Q: A lysine stands out beside a largely hydrophobic stretch of strands on the target. What protein is this, and what faces it?

A: The target is a ketosteroid isomerase-like protein from Roseibium, possibly just one domain, and a 68-residue minibinder lays two helices against it. All structures and binding effects here are computed from modelled interfaces, not measured.

Q: Here are the sequences.

Target: MEAIDELSEVREVMNTWLAAFETHDLDALMRVYHAECVYANAQSPLMQGVSEIRPWFATAFEMLDGSMMFQEEGHVITGEIAILYGKYCLKKSKGPAGTDDAGRVALVMKKDPNGAWRIVFDMDNTPPDAAPADFNKSEI

Starting binder: MSYDLSEEELDEEFDEELAIRLEQASELYDDFLDGKISKEEYMKDIRELYREFWELMEYFWKEKEKRR

This is the structural model for those sequences.
């Protein structure tokens, strides 16, 4: 039986990520990542380590103003590694209409020997089945 | 019974395939941190796992759409 407490811990990593992104707290954001994390973004070469990821997010904070949203579609936890995946949308608070970004994200997390879960692999892409409307549309 | 797996059975199959990739990712990550493989080798192999992950997602998404 996968532990319910572990799922809550894995989800808390995502919640911490979202809160840090919302407040542009770069130090808090980097702390949810492992120092040697790999980040795979569809529009960029792979980045390895906080040393490469930090400047990328620093630039993002300077260029973007808005809220990141996440809709969990699923998760798997096995041993001391987990994946949490779903759709994301960056809802921009200012700017031209239709500039929200949407896509799919998967966060692979590994439990450190001290019991903390940290992101070791962050990947996102913009497949055609993810759009900003997925986050504005009322359920019928 | 349907012609294909139910939506729940598809989710279980997807979770099983993800668990396999997660174990592979965990081993690569540990080997890299332990110095058993180079940064270049790690990046090459993890890129292939990323590609395999997205191919699984696309396959599974298509199968679930057939059942809608």
């Amino acid at each position: 039986m996968e532990a319910i407490d572990e799922l809550s811990e894995v989800r808390e990593v995502m919640n911490t990520w979202l809160a840090a992104f919302e407040t542009h707290d770069l130090d808090a954001l980097m702390r949810v990542y492992h120092a040697e994390c790999v980040y795979a973004n569809a529009q960029s070469p792979l980045m390895q380590g906080v040393s490469e990821i930090r400047p990328w997010f620093a630039t993002a904070f300077e260029m973007l103003d808005g809220s990141m949203m996440f809709q969990e579609e699923g998760h798997v936890i096995t041993g001391e590694i987990a994946i949490l995946y779903g759709k994301y949308c960056l809802k921009k608070s200012k700017g031209p209409a239709g500039t929200d970004d949407a896509g799919r994200v998967a966060l692979v997390m590994k439990k450190d020997p001290n019991g903390a879960w940290r992101i070791v692999f962050d990947m996102d892409n913009t497949p055609p089945d993810a759009a900003p409307a997925d986050f504005n549309k009322s359920e019928i | 019974m349907s012609y294909d797996l139910s939506e729940e059975e598809l989710d279980e199959e997807f979770d099983e395939e993800l668990a396999i990739r997660l174990e592979q990712a965990s081993e690569l990550y540990d080997d890299f941190l332990d110095g058993k493989i180079s940064k270049e080798e790690y990046m090459k192999d993890i890129r292939e796992l990323y590609r395999e992950f997205w191919e699984l997602m696309e396959y599974f998404w298509k199968e679930k759409e057939k059942r809608r």

Each round is compared with the parent, the best design so far. What does W61F do in the binder's second helix?

A: Predicted affinity is higher, and the mutation is kept. The tryptophan only grazes target R104 and D129, whereas phenylalanine rests against E73, Y85 and R104. The smaller ring probably fits better between these side chains.

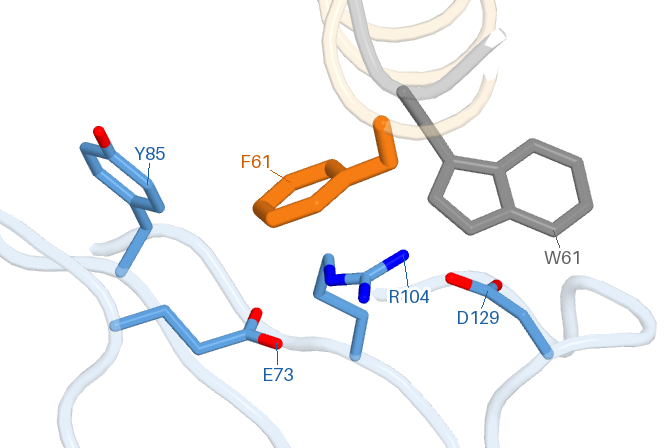
W61F near target E73, Y85, R104 and D129, with the old side chain gray, the new one orange and target residues blue. Only one of the repeated predictions is pictured each time, with dashes for its possible hydrogen bonds; the text goes by what most predictions agree on, which may be fewer bonds.

Q: What about E23L+I46L, one in each helix?

A: The pair is predicted to weaken binding greatly. Binder position 23 loses a faint touch on target T78. At 46, isoleucine lies against target V38 and F121, but leucine only brushes the target's own L46. That lost packing is a plausible cause, though neither mutation is tried alone.

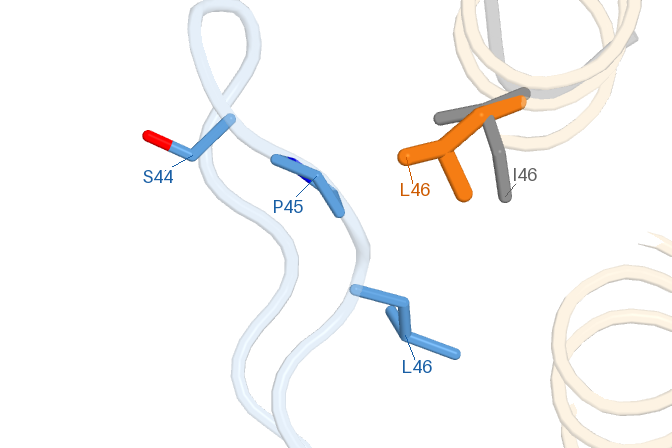
I46L near target S44, P45 and L46, with the old binder laid onto the new pose.

Q: And L22W+Y50T?

A: Predicted binding is far weaker, and the variant cannot be placed reliably. In the parent, L22 nestles among target V76, I81, A82, I83 and V108, while Y50 contacts A40 and M123 and hydrogen-bonds to the D124 backbone. Tryptophan may crowd the first site, threonine may underfill the second, or both.

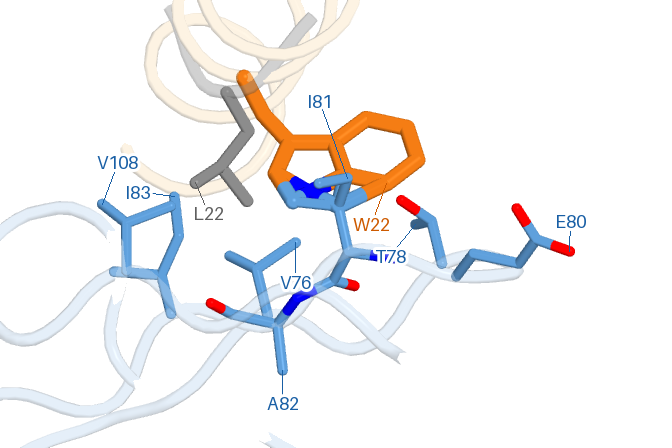
L22W among target V76, T78, I81, A82, I83 and V108.

Q: How does S26D fare in the first helix?

A: Predicted affinity is much lower, with no dependable binding position. The serine touches target I81 and hydrogen-bonds to K110. Aspartate might seem a natural partner for lysine, but its extra bulk and charge are probably hard to accommodate beside the hydrophobic I81.

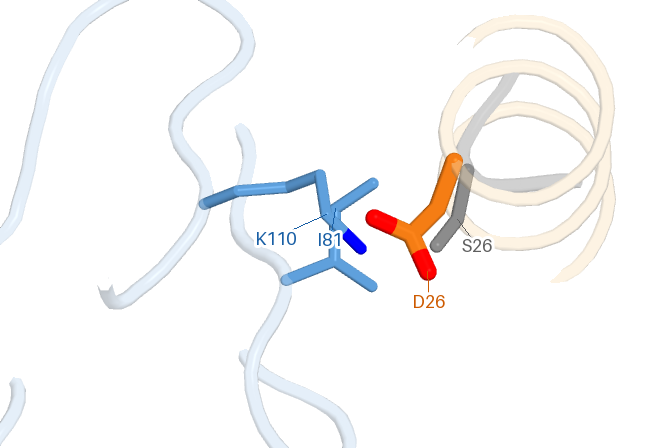
S26D beside target I81 and K110, with the variant laid onto the earlier design's pose.

Q: What happens with L22V?

A: It is predicted to bind far more weakly, and its placement is uncertain. Valine is hydrophobic but shorter than leucine, so it probably cannot fill the patch around target I83 and V108. It also favors helices less.

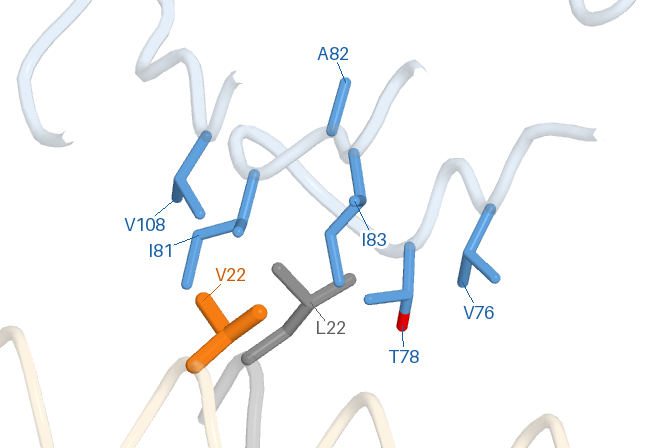
L22V among target V76, T78, I81, A82, I83 and V108.

Q: And R47D, in the second helix?

A: Predicted binding is much weaker. Both side chains touch target L46, though binder F53 loses contact with target F121. The contacts hardly explain so large a drop; a short, negatively charged group may be unwelcome beside the leucine.

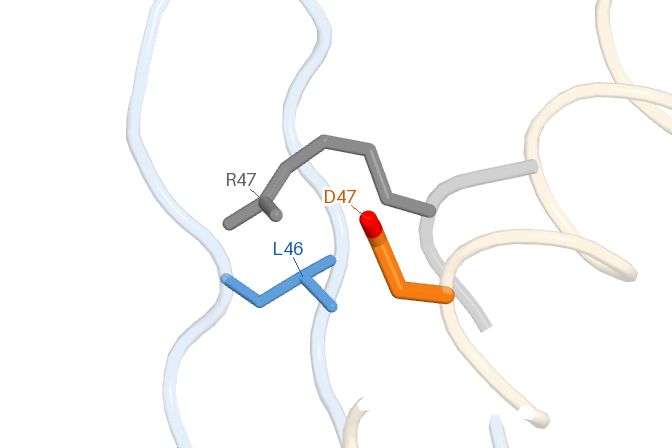
R47D next to target L46.

Q: What does E27K+Y29L do in the first helix?

A: It is predicted to strengthen binding, and both mutations join the parent. Position 27 has no lasting target contact either way. Y29 hydrogen-bonds to target H34 and touches E36, K110 and V120, while leucine keeps only V120. The contacts don't account for the gain, and neither mutation can be credited alone.

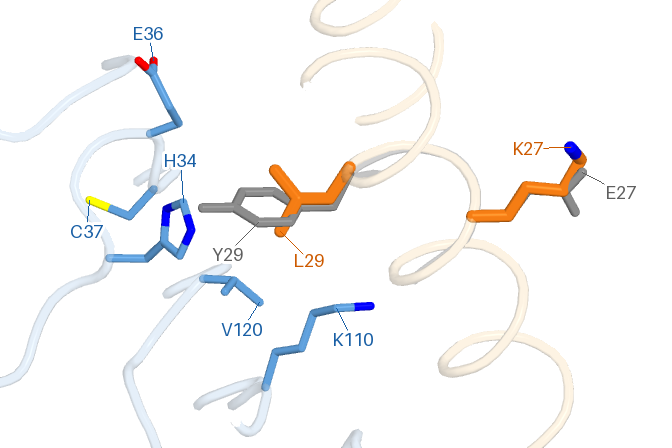
E27K+Y29L, with target H34, E36, C37, K110 and V120.

Q: What about A19V?

A: Predicted affinity is essentially unchanged, so the parent stays. Alanine skims target V76, while valine reaches T78 in the same strand. The extra hydrophobic bulk seems tolerated without adding much.

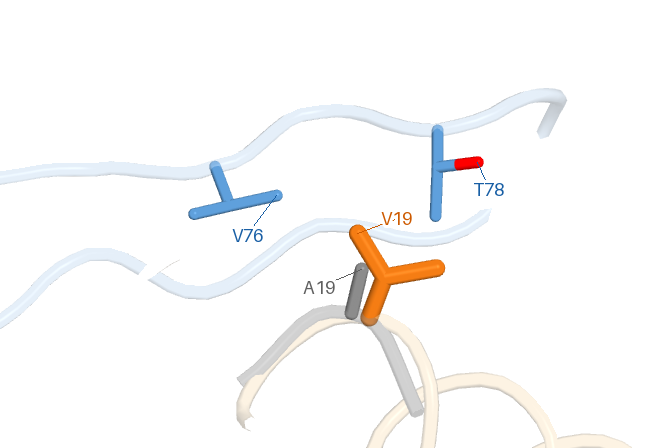
A19V near target V76 and T78.

Q: And D30F?

A: This is predicted to weaken binding sharply. The aspartate forms a salt bridge with target K110. Phenylalanine still touches that lysine, as binder L29 now does, but cannot balance its charge, and the hydrogen bond from binder S26 disappears too. K110 appears to need polar partners.

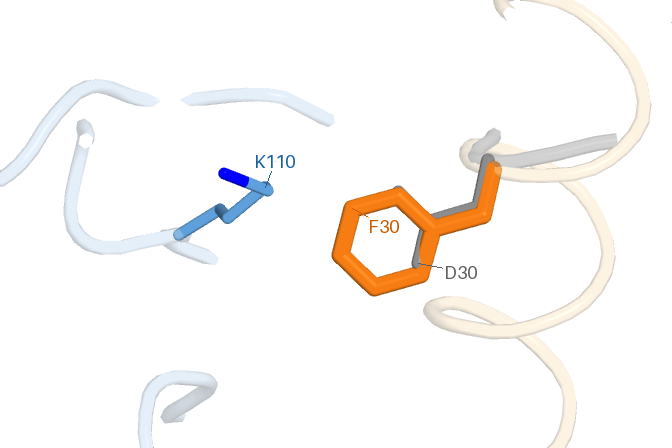
D30F beside target K110.

Q: How does Y42R do in the second helix?

A: Predicted binding stays about level, and the mutation is not kept. Tyrosine leans on target V38, whereas arginine hydrogen-bonds to the backbone of E36. One interaction may simply offset the other.

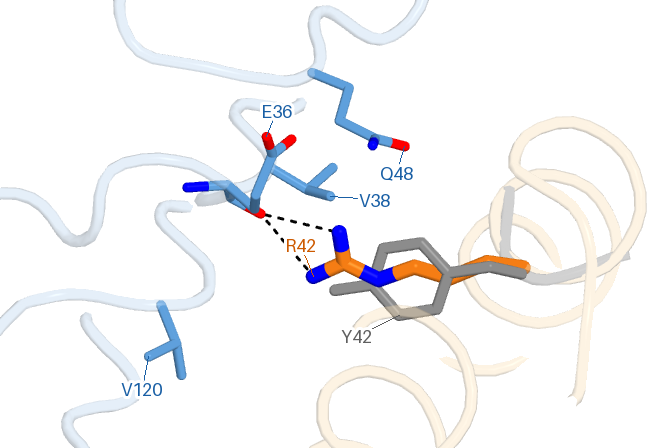
Y42R near target E36, V38, Q48 and V120.

Q: What about A19I?

A: The parent stands, with little difference in predicted affinity. Isoleucine reaches both target V76 and T78, but binder L22 loses T78 and binder S26 loses I81. As with valine, a larger side chain seems to bring no net benefit.

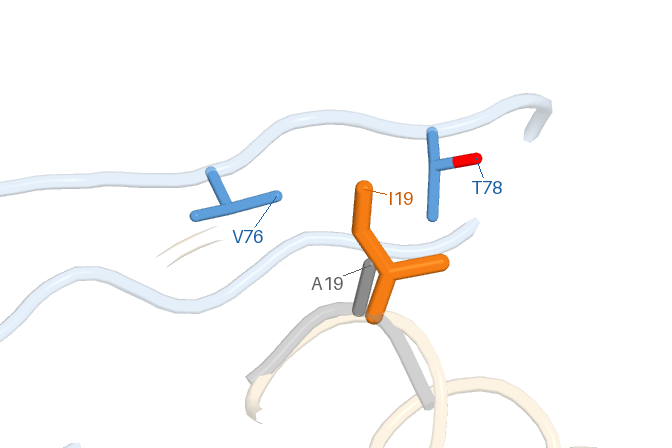
A19I near target V76 and T78.

Q: What does F61W do to the current parent?

A: Predicted affinity is lower. Tryptophan retains target R104 but gives up E73 and Y85. This reversal agrees with the first round and supports a better fit for the smaller ring.

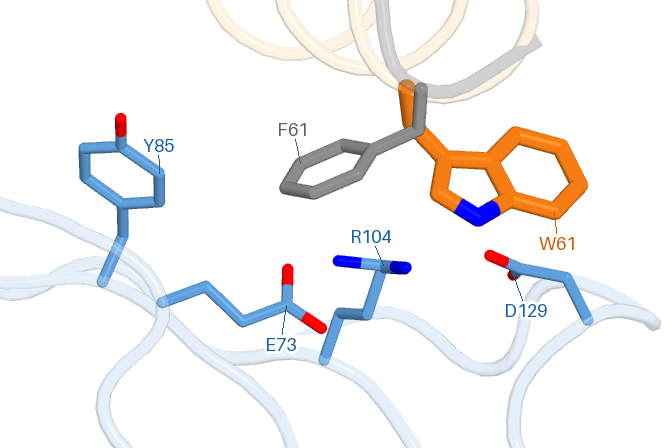
F61W near target E73, Y85, R104 and D129.

Q: And F32Y+I46M?

A: Predicted binding is much the same, so neither is carried forward. Tyrosine keeps the contact with target E36 and adds a hydrogen bond to Q48, while methionine preserves contact with V38 and F121. Keeping that packing may be why this pair is tolerated where the one containing I46L is not.

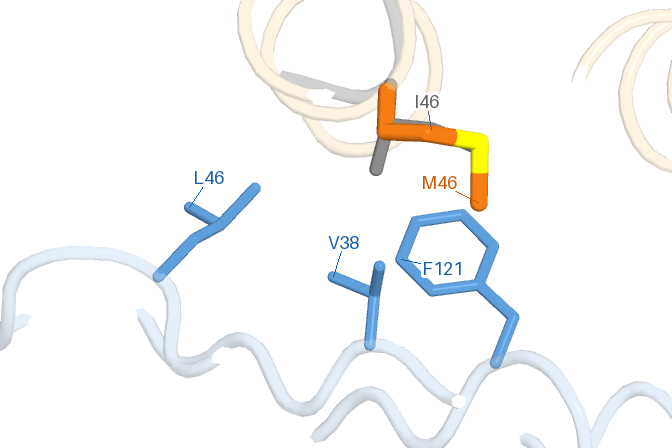
I46M near target V38, L46 and F121.

Q: What about R47V+F61Q?

A: This variant is predicted to bind more weakly. Valine still touches target L46, but glutamine holds only R104, losing E73 and Y85. The same loss accompanies F61W, which points toward position 61, though valine may contribute.

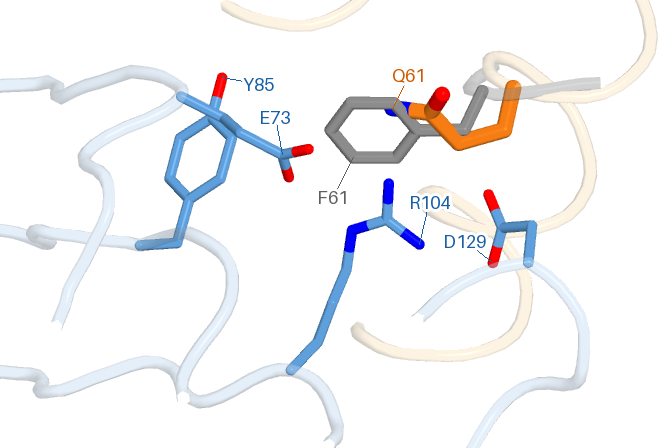
F61Q near target E73, Y85, R104 and D129.

Q: And R47M?

A: It leaves predicted affinity about where it is, and the parent keeps arginine. Methionine likewise lies against target L46. Positive charge therefore seems dispensable here, and the earlier drop more likely reflects aspartate's own charge or shape.

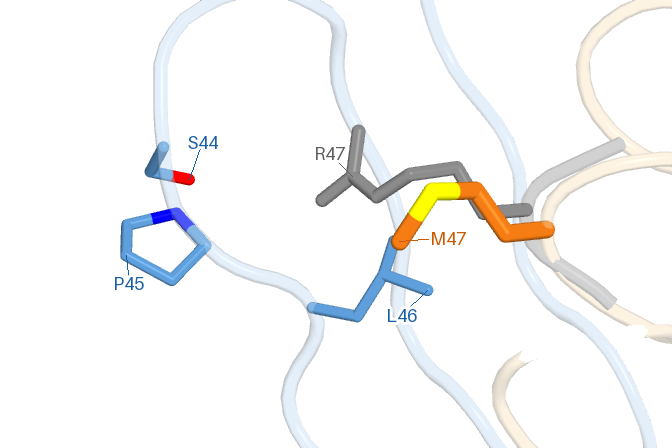
R47M near target S44, P45 and L46.

Q: What does L18I do in the first helix?

A: There is no clear change in predicted binding, so leucine stays. It touches target V76, I83 and Y85, while isoleucine keeps only V76. Those other contacts apparently add little.

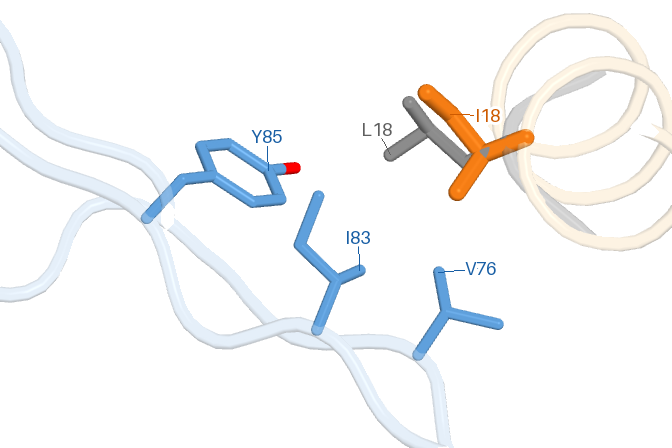
L18I near target V76, I83 and Y85.

Q: And Y50H, in the second helix?

A: Predicted binding is stronger, and the mutation is kept. Histidine gives up tyrosine's hydrogen bonds to the target backbone at A42 and D124, retains A40 and M123, and gains F121. The compact ring may settle better here, although tyrosine also reaches F121 in some variants without an overall gain.

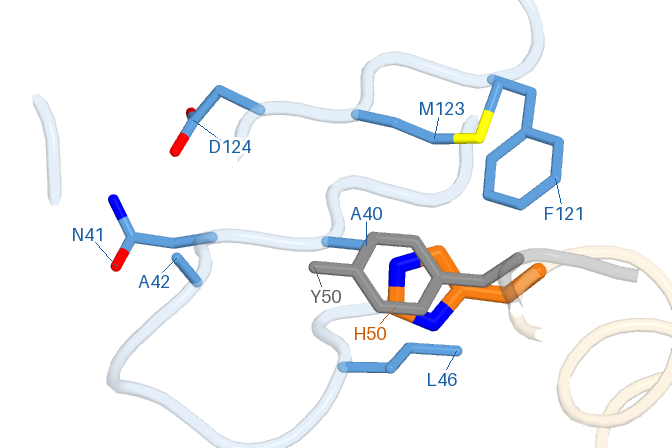
Y50H among target A40, A42, F121, M123 and D124.

Q: Which design comes out best overall?

A: The one carrying E27K+Y29L+Y50H+W61F. Its predicted affinity is far higher than the starting binder's, and its interface is modelled with confidence.

Final binder: MSYDLSEEELDEEFDEELAIRLEQASKLLDDFLDGKISKEEYMKDIRELHREFWELMEYFFKEKEKRR

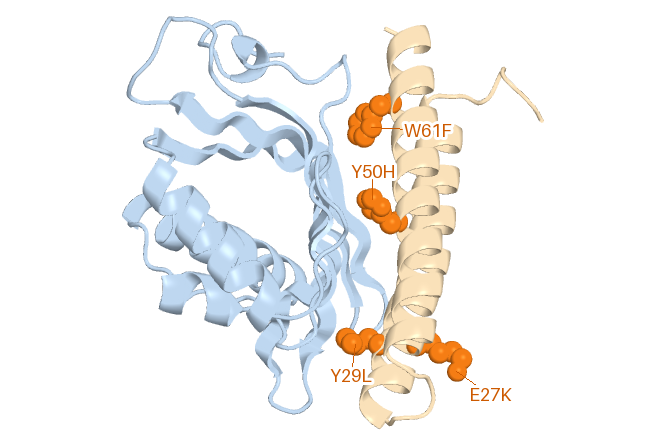
The final complex, with the target pale blue, the binder pale orange and side chains that differ from the start as orange spheres.

Q: What does this target want from a binder?

A: The predictions favor well-fitted hydrophobic side chains across its strands, with polar partners for its K110. On the binder's first helix, that means leucine at 22 in the patch around target I83, serine at 26 and aspartate at 30. L29 and K27 are favored as a pair.

On the second helix, they favor histidine at 50, phenylalanine at 61 and a residue at 46 that reaches target V38 and F121, such as isoleucine or perhaps methionine. Binder F53, W54 and M57 also cover the strands, but are never varied. Positions 18, 19 and 42 accept the substitutions tried, and 47 takes arginine or methionine.

The predictions argue against shrinking L22, putting aspartate at 26 or 47, trading the D30 salt bridge for a ring, or enlarging F61 to tryptophan. Extra contacts or hydrogen bonds alone do not reliably raise predicted affinity.